# Editing a nanobody against LYR motif-containing protein 2

The target is LYR motif-containing protein 2 from Clupeocephala.

Target sequence: MAVSRLPAAALSLKQFLQRQKVLGVYRDLLRSIRKIPIESDRRYLRDWAREEFKRNKSETDQDVIRMMITQAHNHLEDLRRSLALAGC

Starting nanobody: QVQLVESGGGVVQPGRSLRLSCAASGFNFRLFNMGWYRQAPGKQRELVARIRAFSGTTNYADSVKGRFTISRDNSKNTMYLQMNSLKPEDTAVYYCAAGLILSTSGEYDYWGQGTQVTVSS

Predicted complex (target, then binder):
């Protein structure tokens, strides 16, 4: 018999919600990358983002996932600001 | 292979100037935030100046504001540090650092080997 049903169910729900946030960050990254004017730069960043998403998708530690999402949001905001200041 | 190579260090008298260069190769320089760090003997490495990709926005440590100027030339894959009005406390090994604008692995992914700057009478 399962002994820790509620904790396991809660962790699974938390993991699902965190993965939805990671997917949202990925979509936002792709949207921002589209604004970069040089195709080879866009391709470089898309390739980098895909590999980072694949790495994060396999992560199961909720604290590590939360830290990665926060760092990605910070870098995404910096990219958005930099592009706006550069006239992109 | 990624390389960051600092140059332009040397021994100078107080009040004089030096210009450091950081030549970059093996990565898409245009997409990297760049920075200069320094480490004096017995001290921790500290940020001197940084310059962002795209916007070119700069930030300086308080101890160097008004004396040092960071710049970059994407066509030459090179970052510069103009150091004016040098003081003995500027004596340190100066390091070039580069980080991809979207990286989550740390502040900077790549570091140079350093160039010595010595300011003494």

All structures and binding outcomes here are computed predictions, not measurements.

## Round 1: L100F/T104H

In the binder's CDR3, Leu100 rests on target Tyr44, Leu45 and Trp48, and Thr104 on target Gln71, Ala72 and His75. The variant is predicted to bind more tightly than the start and becomes the working design.

Phe100 keeps the same partners, plausibly suiting their aromatic rings better. His104 touches Gln71 and makes a backbone hydrogen bond to His75. Either edit could be responsible.

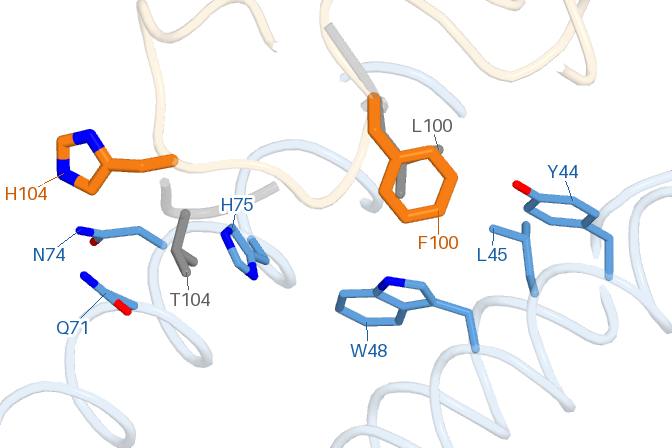
L100F/T104H near target Tyr44, Trp48, Gln71 and His75, with old side chains gray, new ones orange and target residues blue. Only one of the repeated predictions is pictured each time, with dashes for its possible hydrogen bonds; the text counts only contacts that most of the models share.

## Round 2: R30N/F54Y

The binder's Arg30, in CDR1, touches target Ile38 and forms a salt bridge with Asp41. Its Phe54, in CDR2, lies against target Ile36 and Leu83. Per the model, these edits probably impair recognition.

Both new side chains hydrogen-bond to Asp41, apparently a poor exchange for a charge pair and hydrophobic packing.

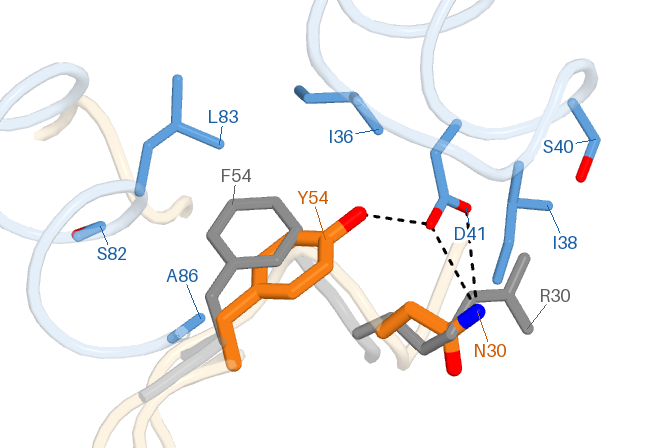
R30N/F54Y with target Ile36, Ile38, Asp41 and Leu83.

## Round 3: F100Y/L102H

Binder Phe100 covers target Tyr44, Leu45 and Trp48, while its CDR3 neighbor Leu102 nestles among target Leu29, Leu45, Trp48, His75 and Leu79. The edits leave a much weaker predicted binder.

No reliable complex emerges. Both edits add polar groups to a largely greasy surface, which may be the cost.

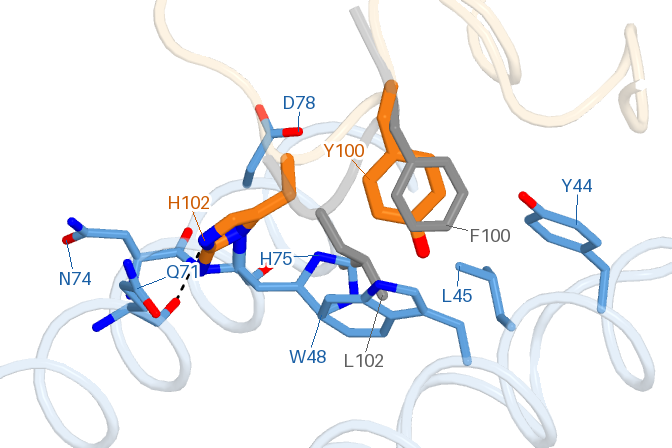
F100Y/L102H with target Tyr44, Leu45, Trp48 and His75.

## Round 4: F100L/L102Y

The same binder pair, both touching target Leu45 and Trp48, changes again. Honestly, the prediction looks like a big step backward.

The model cannot place this variant confidently. Leu100 was workable in the starting design, so suspicion falls on the bulk or hydroxyl of Tyr102.

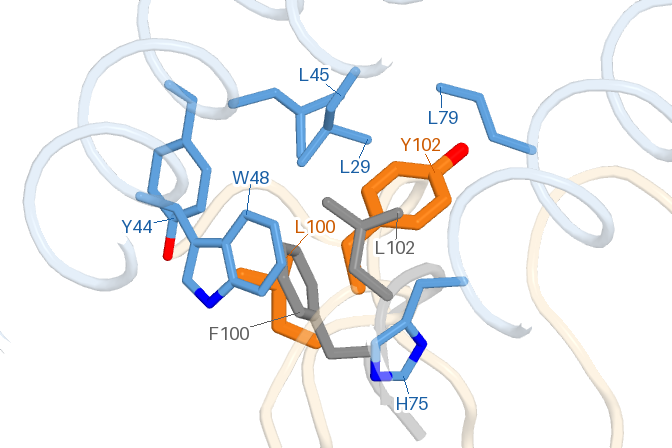
F100L/L102Y with target Leu29, Leu45, Trp48 and Leu79.

## Round 5: F54L/S55T/L102F

Binder Phe54 touches target Ile36 and Leu83, Ser55 touches target Leu85, and Leu102 occupies the pocket by target Leu29. In silico, affinity declines relative to the working design.

Phe102 retains the leucine's contacts and Thr55 adds target Ser82, but Leu54 trades its hydrophobic partners for Ser82. That suggests the trouble lies in CDR2, though no edit is isolated.

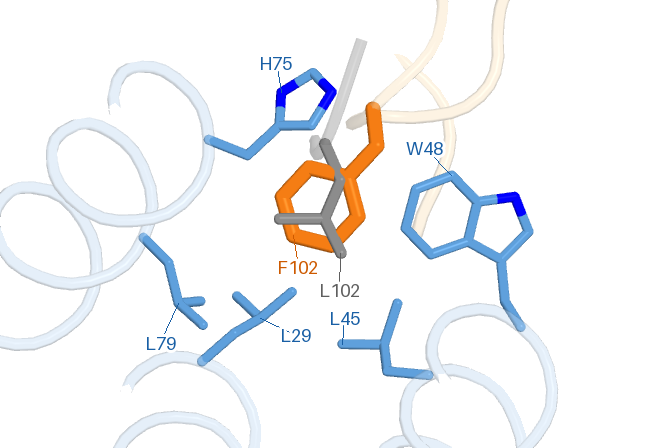
L102F among target Leu29, Leu45, Trp48, His75 and Leu79.

## Round 6: F54Q/I101M/L102Q

Binder Phe54 meets target Ile36 and Leu83, while Ile101 and Leu102 share target Leu45. The computed verdict is a binder likely far looser than the working design.

There is no trustworthy pose to inspect. Polar glutamines probably make poor substitutes at these hydrophobic contacts, and the methionine's effect is unknown.

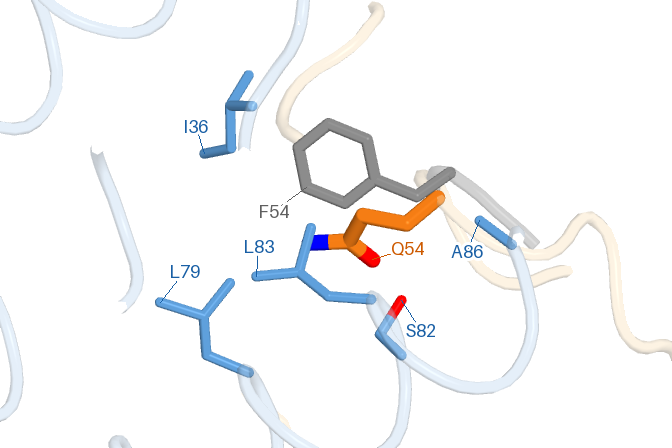
F54Q overlaid on the earlier pose, near target Ile36 and Leu83.

## Round 7: F54R/F100W/S105D

Binder Phe54 and Phe100 cover the patches around target Ile36 and Trp48, and Ser105 grazes target Asp78. According to the model, recognition probably suffers badly.

The binding mode is unresolved. Charge on a greasy patch, an oversized ring or repulsion from Asp78 could each contribute.

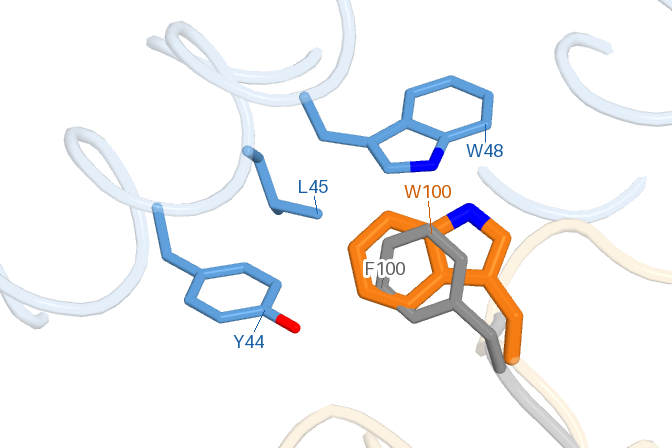
F100W overlaid on the earlier pose, against target Tyr44, Leu45 and Trp48.

## Round 8: A53Y

The binder's Ala53, in CDR2, makes a backbone hydrogen bond to target Ser82. The edit leaves a predicted binder about as good as before and is not kept.

Tyr53 hydrogen-bonds to target Asp41, but binder Asn28 loses its own bond there and Phe54 shifts off target Ile36. Gains and losses seem to cancel.

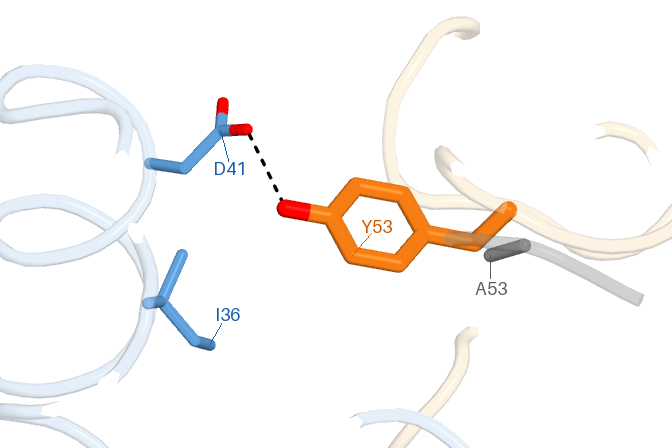
A53Y with target Ile36 and Asp41.

## Round 9: R30L

Binder Arg30 pairs with target Asp41 and leans on Ile38. Frankly, the modelled mutant looks like a major setback.

No convincing pose remains. Leucine offers packing but no charge, so this single edit suggests the salt bridge matters, in line with round 2.

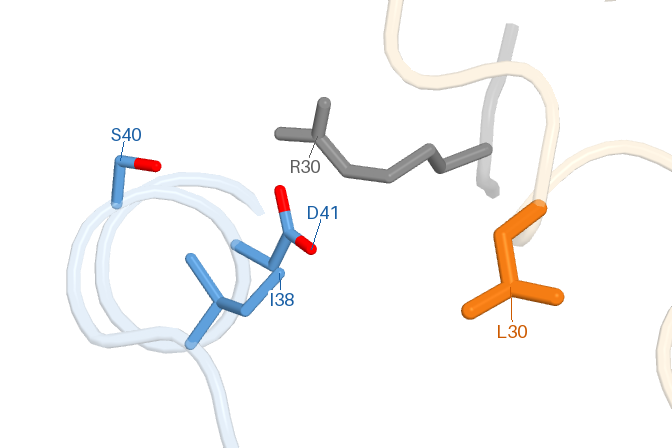
R30L with target Ile38, Ser40 and Asp41.

## Round 10: N28S/L31D/S103K

Binder Asn28 hydrogen-bonds to target Asp41, Leu31 lies on target Asp41, Tyr44 and Leu45, and Ser103 has a backbone bond to target His75. Computed affinity falls steeply.

The model settles on no clear complex. An aspartate beside Asp41 is a plausible culprit, although the other edits may share the blame.

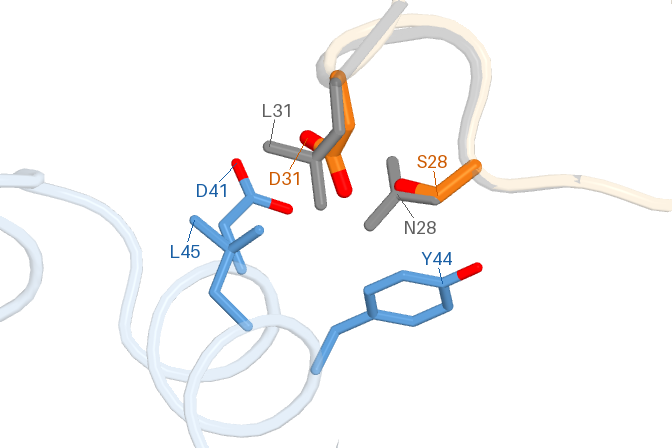
N28S/L31D overlaid on the earlier pose, near target Asp41, Tyr44 and Leu45.

## Round 11: L31V

This shortens binder Leu31, which spans target Asp41, Tyr44 and Leu45. Predicted binding is roughly on par with the working design, which keeps its leucine.

Val31 no longer reaches Leu45, but binder Phe32 picks up Tyr44, perhaps compensating.

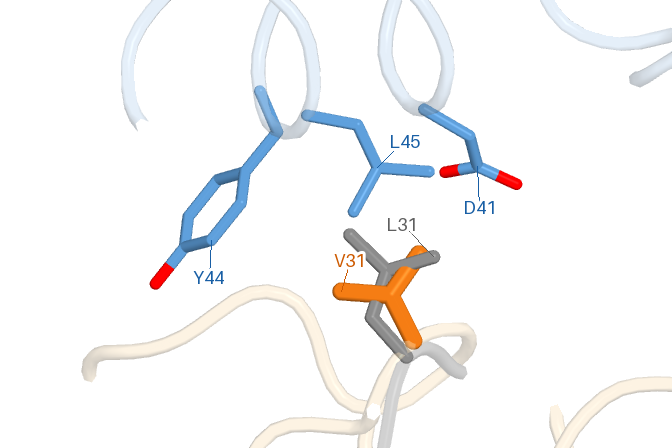
L31V with target Asp41, Tyr44 and Leu45.

## Round 12: A53F/F54I/S103T

Binder Ala53 and Ser103 make backbone bonds to target Ser82 and His75 respectively, and Phe54 contacts target Ile36 and Leu83. Per the model, the combination probably enhances recognition, and it becomes the working design.

Phe53 takes over Ile36 and rests on target Leu79 and Ser82, while Ile54 meets target Pro37, Ser82 and Ala86. Thr103 preserves the backbone bond. Broader CDR2 packing is a reasonable explanation.

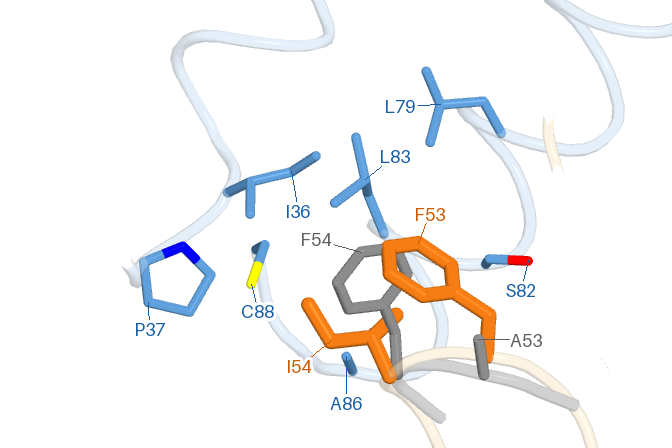
A53F/F54I with target Ile36, Pro37, Leu79, Ser82 and Ala86.

## Round 13: F53I

The binder's new Phe53 bridges target Ile36, Leu79 and Ser82. Replacing it leaves a far weaker binder in the prediction.

With no dependable pose, the reason is a guess: isoleucine is hydrophobic too, but its short, branched shape may not fit where a flat ring does.

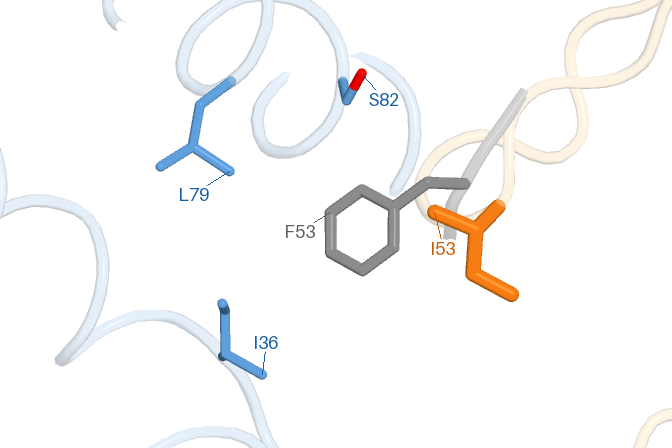
F53I overlaid on the earlier pose, near target Ile36, Leu79 and Ser82.

## Round 14: F53A/T103S

These reversions remove the binder's ring from target Ile36 and Leu79 and trim Thr103 beside target His75. Honestly, this looks like a step backward in the model.

Ala53 only brushes target Ser82, and binder Ile54 loses target Pro37. Since Ser103 keeps its backbone bond, the missing ring is the likelier cause.

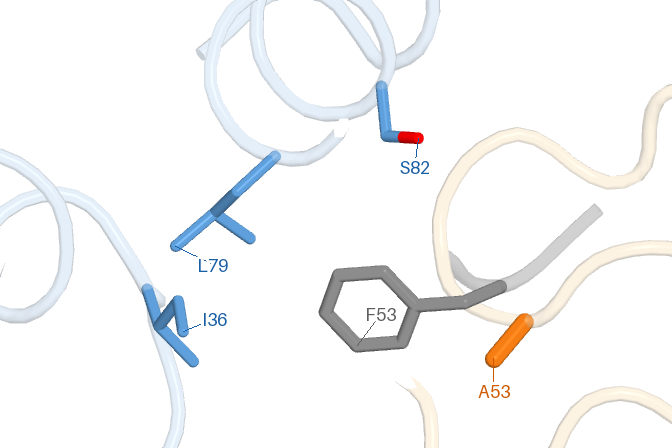
F53A with target Ile36, Leu79 and Ser82.

## Round 15: L31H/R52S/T103D

Binder Leu31 sits against target Tyr44 and its neighbors, Arg52 hydrogen-bonds to target Ser82 near the like-charged Arg81, and Thr103 bonds to target His75. In silico, affinity drops sharply.

The placement is uncertain. Any relief of repulsion seems outweighed, perhaps by lost packing or the added charge at 103.

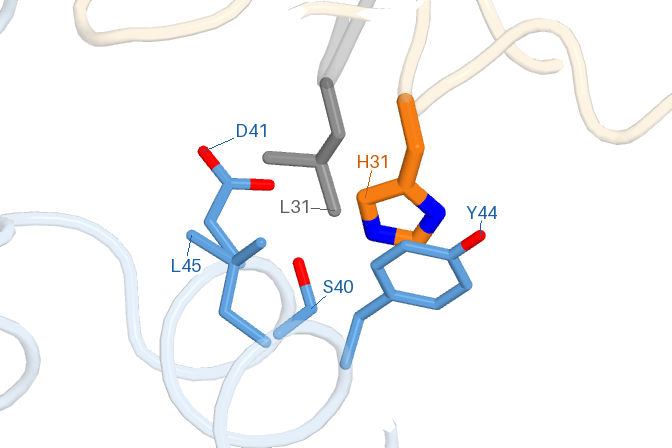
L31H with target Asp41, Tyr44 and Leu45.

## Round 16: L102F

Binder Leu102 now touches target Leu29, Leu45 and Trp48, with a backbone bond to His75. The prediction is a tighter binder, and the edit joins the working design.

Phe102 holds those contacts and adds packing against target His75 and Leu79. Filling the pocket apparently outweighs hydrogen bonds lost by binder Arg52 and His104. The same edit was in round 5's losing set, so companion edits or background can mask a useful change.

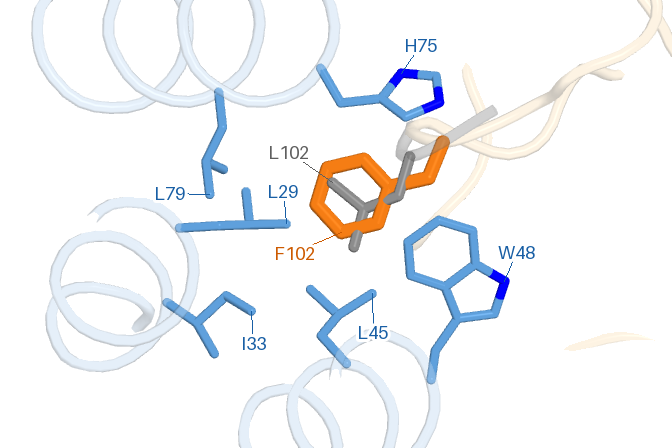
L102F with target Leu29, Leu45, Trp48, His75 and Leu79.

## Round 17: S55T/H104S

Binder Ser55 touches target Leu85 and Ala86, while His104 rests on target Trp48 and hydrogen-bonds to Glu52 and Gln71. The model says recognition is probably much impaired.

Thr55 still reaches Leu85, but Ser104 only skims Gln71. Losing the histidine's contacts is the more obvious explanation, though Thr55 may contribute.

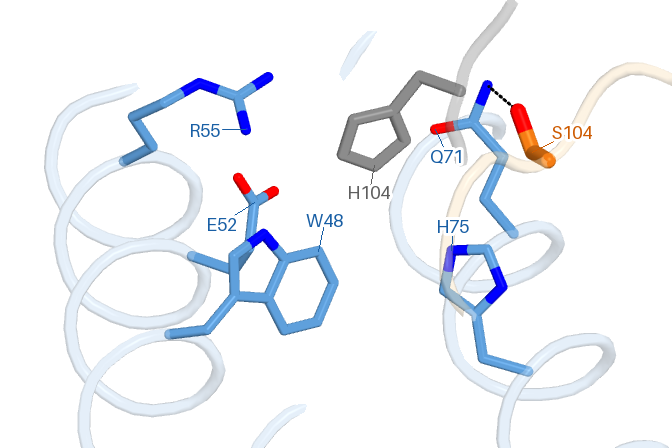
H104S with target Trp48, Glu52 and Gln71.

## Round 18: I101Y

Binder Ile101 leans on target Leu45. The edit leaves what is expected to be a much weaker binder.

No credible complex is found. Tyrosine may be too large or polar here, or may distort CDR3.

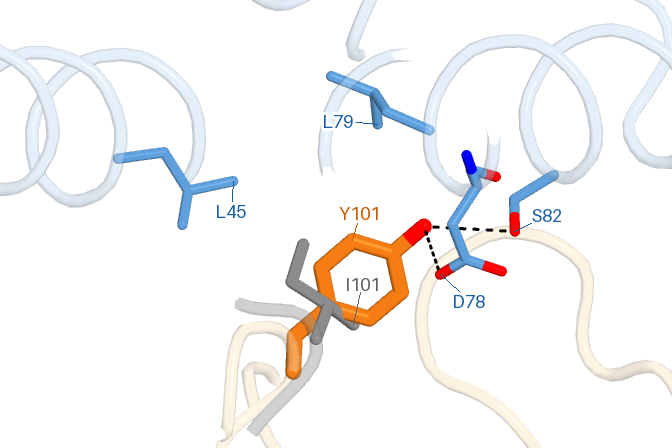
I101Y with target Leu45, Asp78, Leu79 and Ser82.

## Round 19: N28Y/R30N

Binder Asn28 now hardly reaches the target, whereas Arg30 contacts target Ile38 and Ser40 and pairs with Asp41. Candidly, the prediction looks like a step down.

Tyr28 hydrogen-bonds to Ser40 and Asp41 and lies against target Tyr44, and Asn30 bonds to Asp41. These neutral contacts apparently cannot replace the salt bridge.

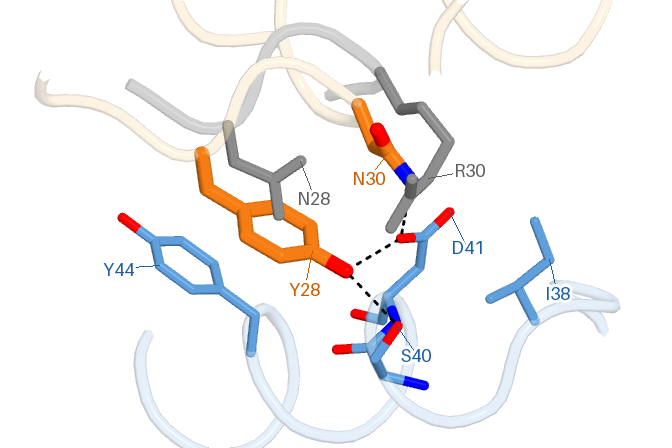
N28Y/R30N with target Ile38, Ser40, Asp41 and Tyr44.

## What this target wants

The best design comes from round 16. It carries A53F/F54I/L100F/L102F/S103T/T104H and is predicted to bind far better than the start.

Final sequence: QVQLVESGGGVVQPGRSLRLSCAASGFNFRLFNMGWYRQAPGKQRELVARIRFISGTTNYADSVKGRFTISRDNSKNTMYLQMNSLKPEDTAVYYCAAGFIFTHSGEYDYWGQGTQVTVSS

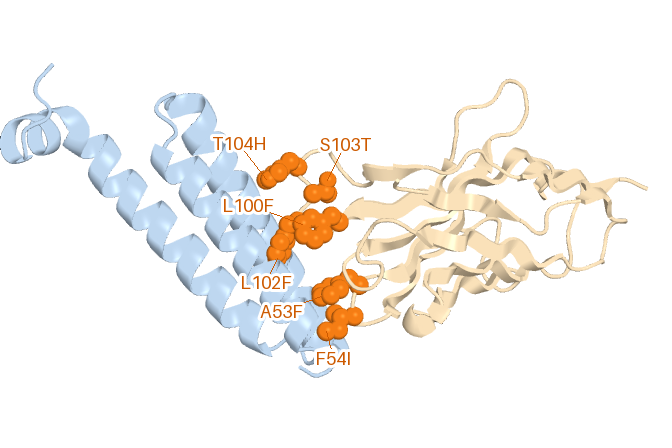
The final complex, with the target pale blue, the binder pale orange and changed side chains as orange spheres.

The predictions favor a hydrophobic CDR3 core: Phe100 on target Tyr44, Leu45 and Trp48, Ile101 on Leu45, and Phe102 reaching target Leu29, His75 and Leu79. Beside it, binder His104 supplies hydrogen bonds to target Glu52 and Gln71, although its contribution is never isolated.

In CDR2, they favor a ring at 53 against target Leu79 and Ser82, accompanied by Ile54. In CDR1, they favor positively charged Arg30 opposite target Asp41 and an aliphatic residue at 31, where leucine and valine fare similarly.

They argue against removing Arg30, shrinking Phe53 or putting tyrosine at 101. Polar replacements at 31 and 102 also look risky, though that evidence comes only from combined edits. Extra hydrogen bonds are not expected to pay off when they cost the salt bridge or well-fitted hydrophobic packing.